A binder for this site on glucosyltransferase-SI from Streptococcus mutans faces a mixed chemical problem. The strands present aromatic and aliphatic side chains beside an arginine and an asparagine, while the loops are rich in polar groups. Covering such a surface means burying nonpolar atoms without depriving the polar ones of hydrogen-bond partners.

Target sequence: PNSGNEVRNRFVRNSKGDWFLFDHNGIAVTGARVVNGQRLYFKSNGVQAKGELITERKGRIKYYDPNSGNEVR

The binder is a 120-residue nanobody, which starts as: QVQLQESGGGLVQAGGSLRLSCAASGSTLRVIYSGWYRQAPGKQRELLASILSNGGTDYADSVKDRFTISRDNAKNTVYLQINSLKPEDTAVYYCNSLLMDSSGDVPNYWGQGTQVTVSS

Every structure and outcome here is a computational prediction, and none comes from an assay. Residues are numbered sequentially along each chain, not by an antibody scheme. Each trial changes the parent sequence, meaning the best design so far, in its binding loops (CDR1, CDR2 and CDR3).

## Trial 1

Problem: What does L52R, in CDR2, do to predicted binding?

Solution: The modelled interaction gets weaker, and L52 stays. Leucine rests against target F20, F22 and A28, whereas the arginine variant cannot be placed reliably. This nonpolar patch is probably a poor home for a charge.

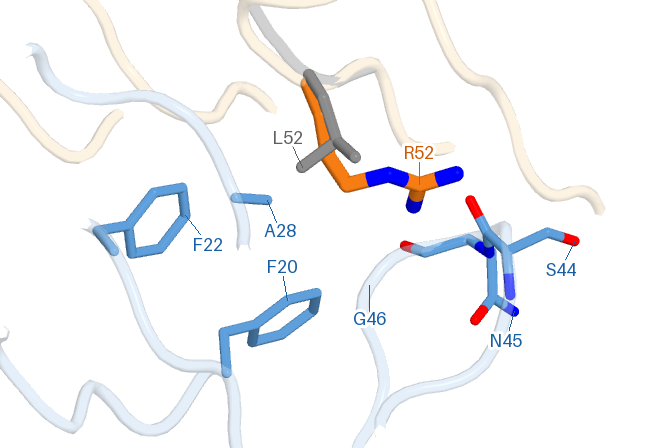
L52R is laid onto the parent's pose near target F20, F22 and A28, with the old side chain gray, the new one orange and target residues blue. Throughout, dashed lines are the polar contacts of just the one model drawn; the text goes by what most predictions agree on, which may be fewer bonds.

## Trial 2

Problem: How does the CDR3 change M100P fare?

Solution: Predicted affinity is lower, so the change is dropped. M100 lies against target G26, and with proline the binding arrangement becomes uncertain. Glycine leaves its backbone exposed, and a long, flexible methionine may cover it better than a short, rigid ring.

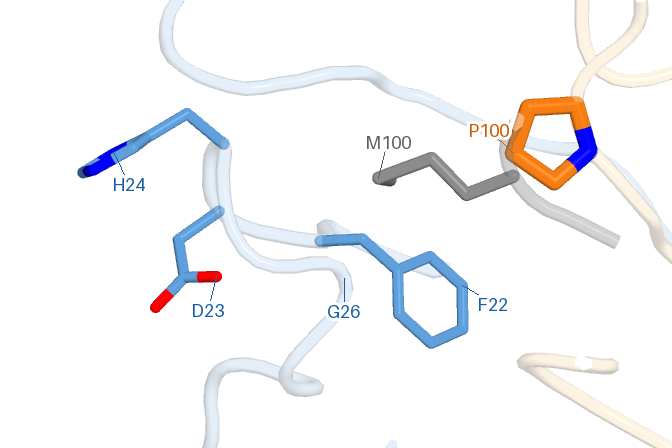
M100P is shown with target F22, D23, H24 and G26.

## Trial 3

Problem: What follows from S103T in CDR3?

Solution: Predicted affinity is about the same, and S103 remains. Serine only grazes target R10, while threonine hydrogen-bonds to it through the binder's backbone. The new bond brings no evident net gain.

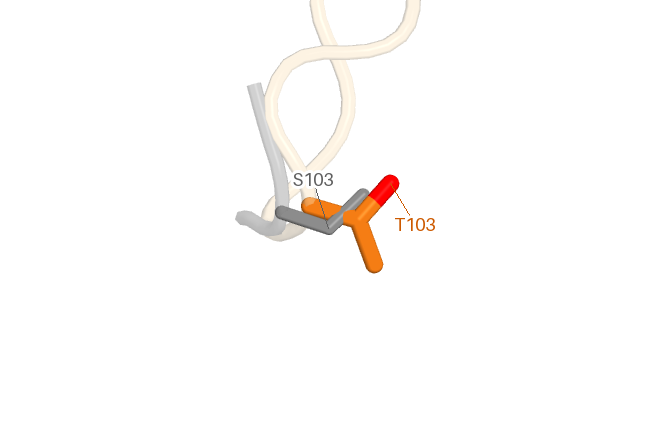
S103T is shown, with no target residue close enough to draw.

## Trial 4

Problem: D105Q removes a negative charge from CDR3. What is the effect?

Solution: The modelled interaction is essentially unchanged, so the parent sequence keeps D105. Both side chains merely brush target R10, which may be why the charge matters little in this design.

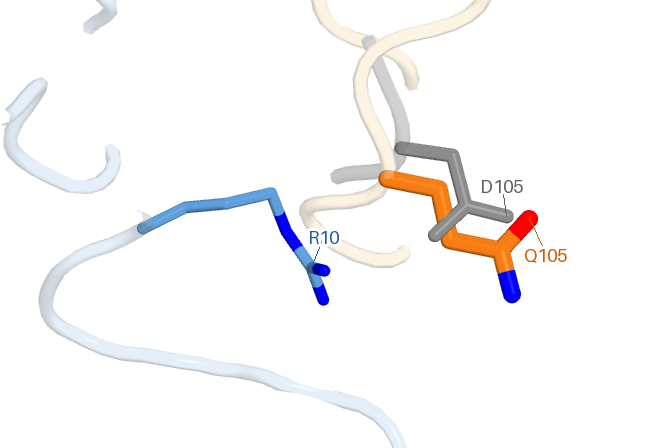
D105Q appears beside target R10.

## Trial 5

Problem: What happens with M100H in CDR3?

Solution: The variant is expected to be a weaker binder and is set aside. Methionine covers target G26, but histidine yields no dependable pose. Since proline also does worse, the position seems to prefer a flexible, nonpolar chain to either ring.

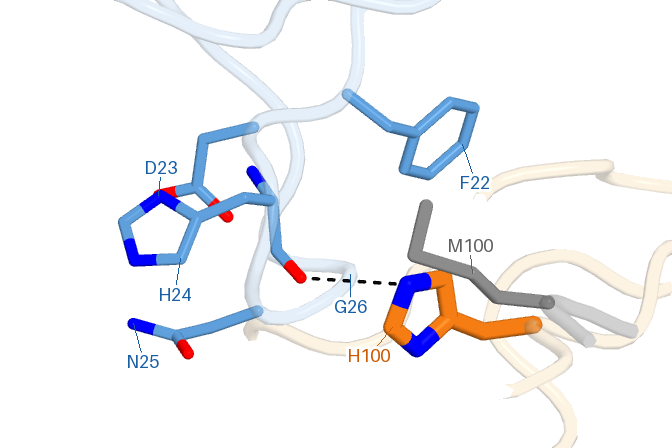
M100H is drawn with target F22, H24, N25 and G26.

## Trial 6

Problem: How does S53K, in CDR2, compare with the parent sequence?

Solution: Predicted affinity is higher, and K53 is carried forward. Serine hydrogen-bonds to the backbone of target G26. Lysine instead bonds to the backbone of target N25 and lies against target I27. Its amino tip and hydrocarbon stem plausibly suit both sides of this loop's chemistry, outweighing the lost contact between binder L98 and target V12.

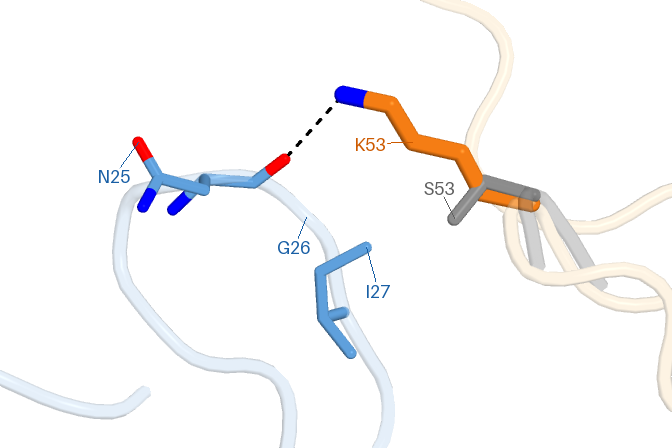
S53K is shown with target N25, G26 and I27.

## Trial 7

Problem: Y33R/S103H changes CDR1 and CDR3 together. What results?

Solution: The modelled interaction gets much weaker, and neither change is kept. Y33 packs against target N14 and F20 and hydrogen-bonds to the former, while S103 has no persistent contact. The variant has no reliable placement. Losing tyrosine is the likelier cause, but this trial cannot separate the changes.

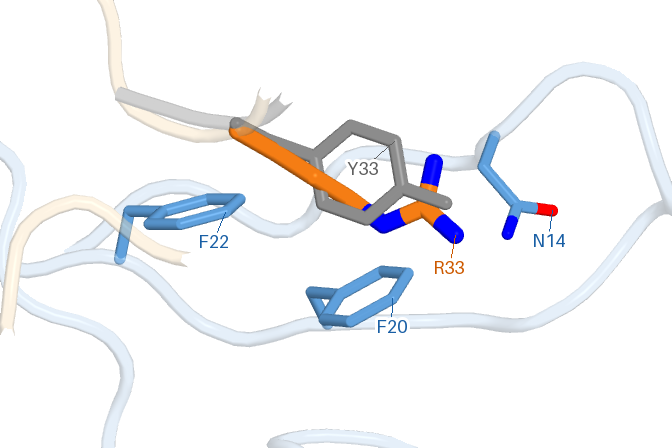
Y33R is laid onto the parent's pose near target N14, F20 and F22.

## Trial 8

Problem: N108D adds a negative charge to CDR3. What is the effect?

Solution: The design is expected to be a stronger binder, and D108 joins the parent sequence. Neither asparagine nor aspartate touches the target consistently at this stage, so the contacts do not explain the gain.

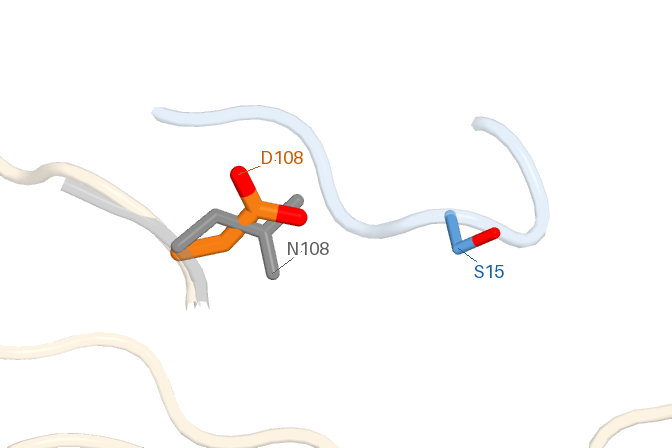
N108D appears with target S15.

## Trial 9

Problem: How does Y33I, in CDR1, fare?

Solution: Predicted affinity is far lower, so Y33 stays. Isoleucine touches target F20 and F22 but gives up the packing and hydrogen bond with target N14. Binder M100 shifts from target G26 to R10, binder D105 loses its salt bridge to that arginine, and binder W110 leaves target S15. Nonpolar character alone apparently cannot replace tyrosine.

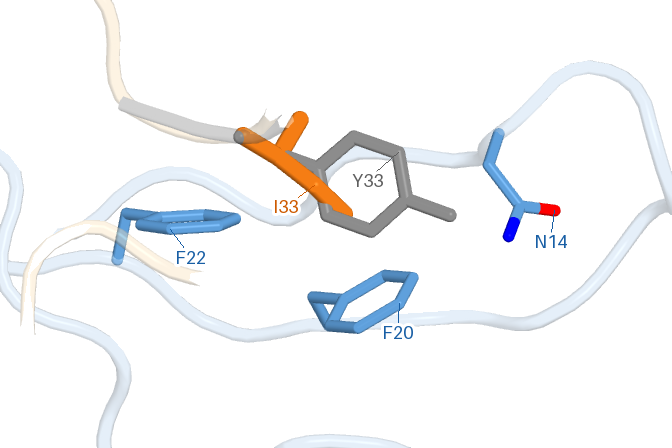
Y33I is drawn with target N14, F20 and F22.

## Trial 10

Problem: What does Y33R do on its own?

Solution: The modelled interaction gets much weaker, and the change is discarded. Tyrosine's contacts with target N14 and F20 give way to an uncertain pose, so Y33R is damaging even without S103H. Arginine can donate hydrogen bonds, but probably cannot reproduce the fit of a neutral phenol ring.

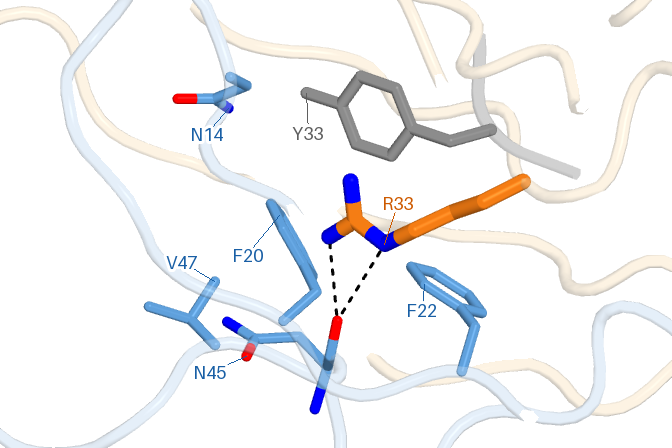
Y33R is shown among target N14, F20, F22, N45 and V47.

## Trial 11

Problem: What comes of T28S/K53S, in CDR1 and CDR2?

Solution: The variant is expected to be a much weaker binder, and the parent sequence stands. T28 has no lasting contact, whereas K53 bonds to the backbone of target N25 and rests on target G26 and I27. No trustworthy pose emerges for the variant. Trial 6 points toward the loss of lysine, though T28S may contribute.

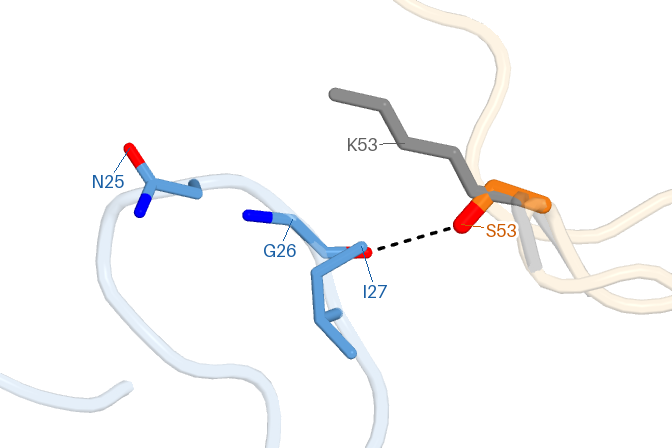
K53S appears beside target N25, G26 and I27.

## Trial 12

Problem: How does N54R, in CDR2, affect the design?

Solution: Predicted affinity stays roughly level, and N54 is retained. Asparagine scarcely reaches target I27, while the longer arginine packs against it. Binder K53 already touches that residue, so further cover may add little.

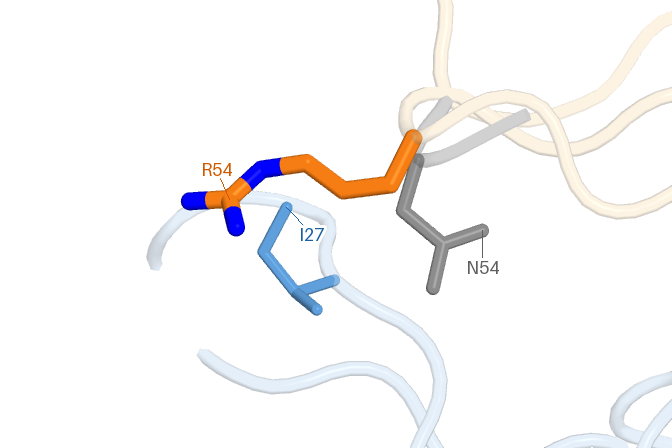
N54R is shown with target I27.

## Trial 13

Problem: What comes of G56N/S103G, in CDR2 and CDR3?

Solution: The modelled interaction gets stronger, and both changes are carried forward. Neither old residue has a stable contact. Now N56 hydrogen-bonds to the backbone of target S44, and the backbone of G103 bonds to target R10. Asparagine supplies a polar side chain and glycine may let the loop adjust, but neither can be credited alone.

Elsewhere, binder L98 gains packing against target N14 and F20, while binder Y33 loses its contacts with that asparagine. Framework Y37 trades its bond to the backbone of target S15 for packing against target K16.

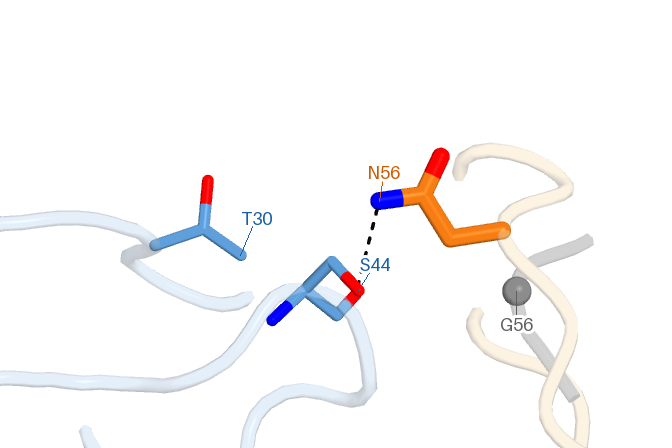
G56N is drawn with target T30 and S44.

## Trial 14

Problem: What happens with P107Y in CDR3?

Solution: Predicted affinity is higher, and Y107 enters the parent sequence. Neither residue makes sustained contact with the target, so the contacts offer no explanation. Replacing proline might let the loop settle differently.

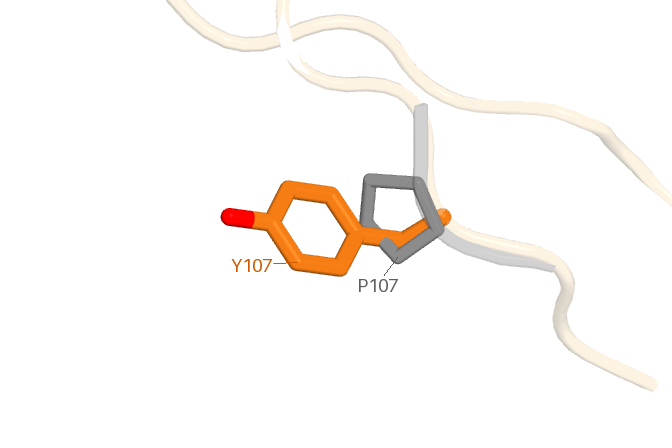
P107Y is shown, with no target residue near enough to include.

## Trial 15

Problem: How does D108H, in CDR3, compare with the parent sequence?

Solution: A much weaker binder is expected, so D108 stays. By now the aspartate nestles against target S15, hydrogen-bonding to its side chain and backbone. Histidine bonds to the backbone of target R13 instead. Among other shifts, binder Y33 regains target N14 as binder L98 loses it. A compact carboxylate probably suits the serine's hydrogen-bond donors better than a bulkier ring does.

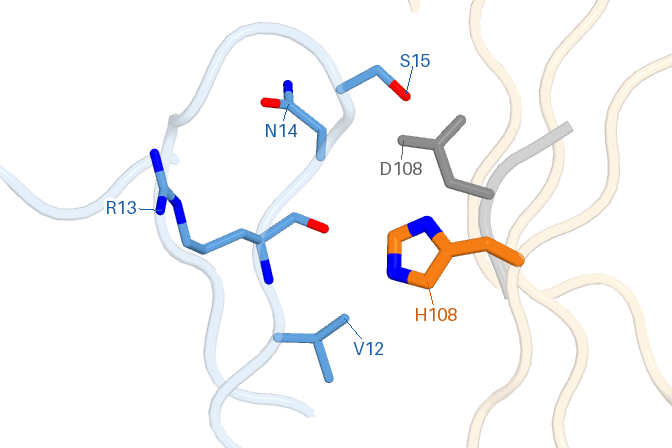
D108H appears with target V12, R13, N14 and S15.

## Trial 16

Problem: Y33F removes a hydroxyl from CDR1. What is the effect?

Solution: Predicted affinity is far lower, and tyrosine is kept. Both rings lie against target F20, and Y33 has no hydrogen bond to the target in this parent sequence, so local contacts do not explain the drop. Elsewhere, the bond to target S44 passes from binder N56 to D58, the contact with target K16 passes from binder L47 to W110, and binder L52 leaves target G46. The hydroxyl may help seat the binder indirectly.

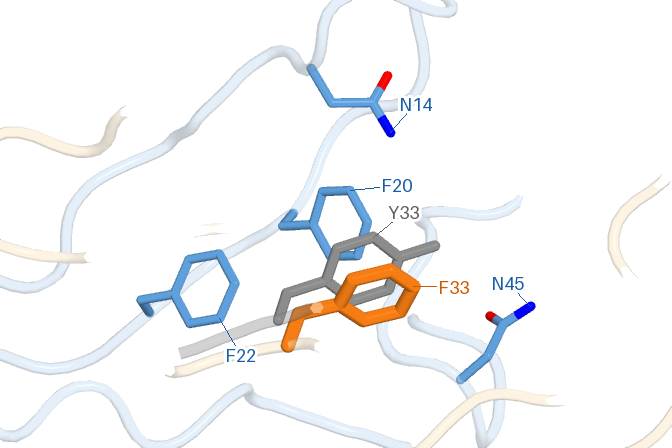
Y33F is drawn with target N14, F20, F22 and N45.

## Trial 17

Problem: What follows from L98P in CDR3?

Solution: The modelled interaction gets far weaker, and L98 remains. Leucine covers target N14, F20 and F22, while the proline variant cannot be positioned with confidence. Proline likely sacrifices nonpolar reach and may also distort the backbone.

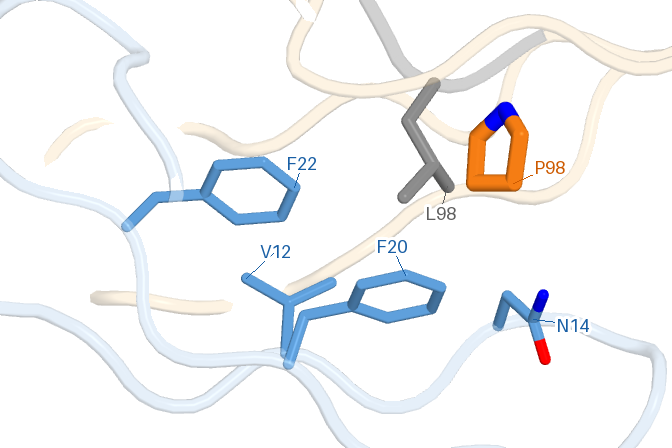
L98P is laid onto the parent's pose near target V12, N14, F20 and F22.

## Trial 18

Problem: How does Y33I/D108G, in CDR1 and CDR3, fare?

Solution: Predicted affinity is much lower, and neither change is adopted. In the parent sequence, Y33 meets target F20 and D108 bonds to target S15, but the variant's pose is unresolved. Both losses plausibly matter, although their shares cannot be separated here.

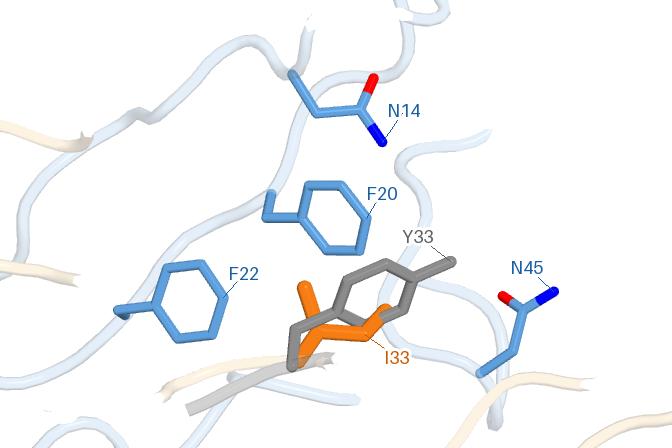
Y33I is laid onto the parent's pose near target N14, F20, F22 and N45.

## What this target wants

The best design comes from trial 14 and carries S53K/G56N/S103G/P107Y/N108D. It is expected to be a much stronger binder than the starting design, and its interface is predicted with confidence.

Final sequence: QVQLQESGGGLVQAGGSLRLSCAASGSTLRVIYSGWYRQAPGKQRELLASILKNGNTDYADSVKDRFTISRDNAKNTVYLQINSLKPEDTAVYYCNSLLMDSGGDVYDYWGQGTQVTVSS

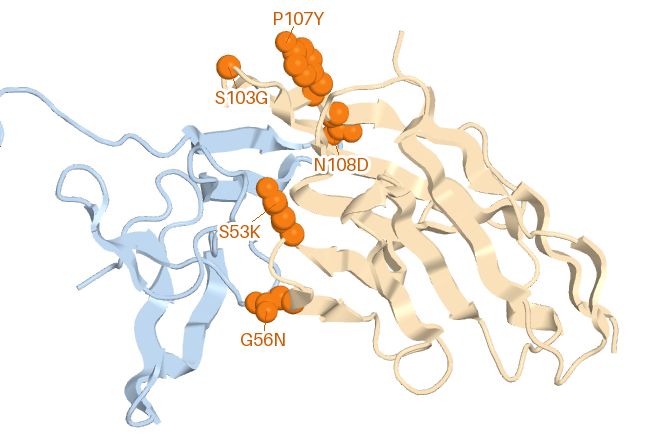
The whole final complex is shown with the target pale blue, the binder pale orange and side chains that differ from the start as orange spheres.

The predictions favor uncharged, largely nonpolar cover for target F20 and F22, supplied by binder I32, Y33 and L98. Around them, binder L52 meets target A28, a flexible M100 covers target G26, and V106 rests on target V12. At binder position 33, tyrosine is strongly preferred to every replacement tried, even phenylalanine.

For the target's loops, they favor polar side chains of suitable reach: lysine at binder position 53 for the backbone of target N25, and aspartate at 108 for target S15. The final model also pairs binder N56 and D58 with target S44 and N45, and binder G104 and D105 with target R10. In the binder's framework, Y37 and L47 lie against target K16, and W110 bonds to target S15.

The predictions disfavor arginine at binder positions 33 and 52, proline at 98 and 100, and histidine at 100 and 108. They also caution against judging by contacts alone, since a new contact can leave predicted affinity unchanged, while a change such as P107Y can raise it without steadily touching the target.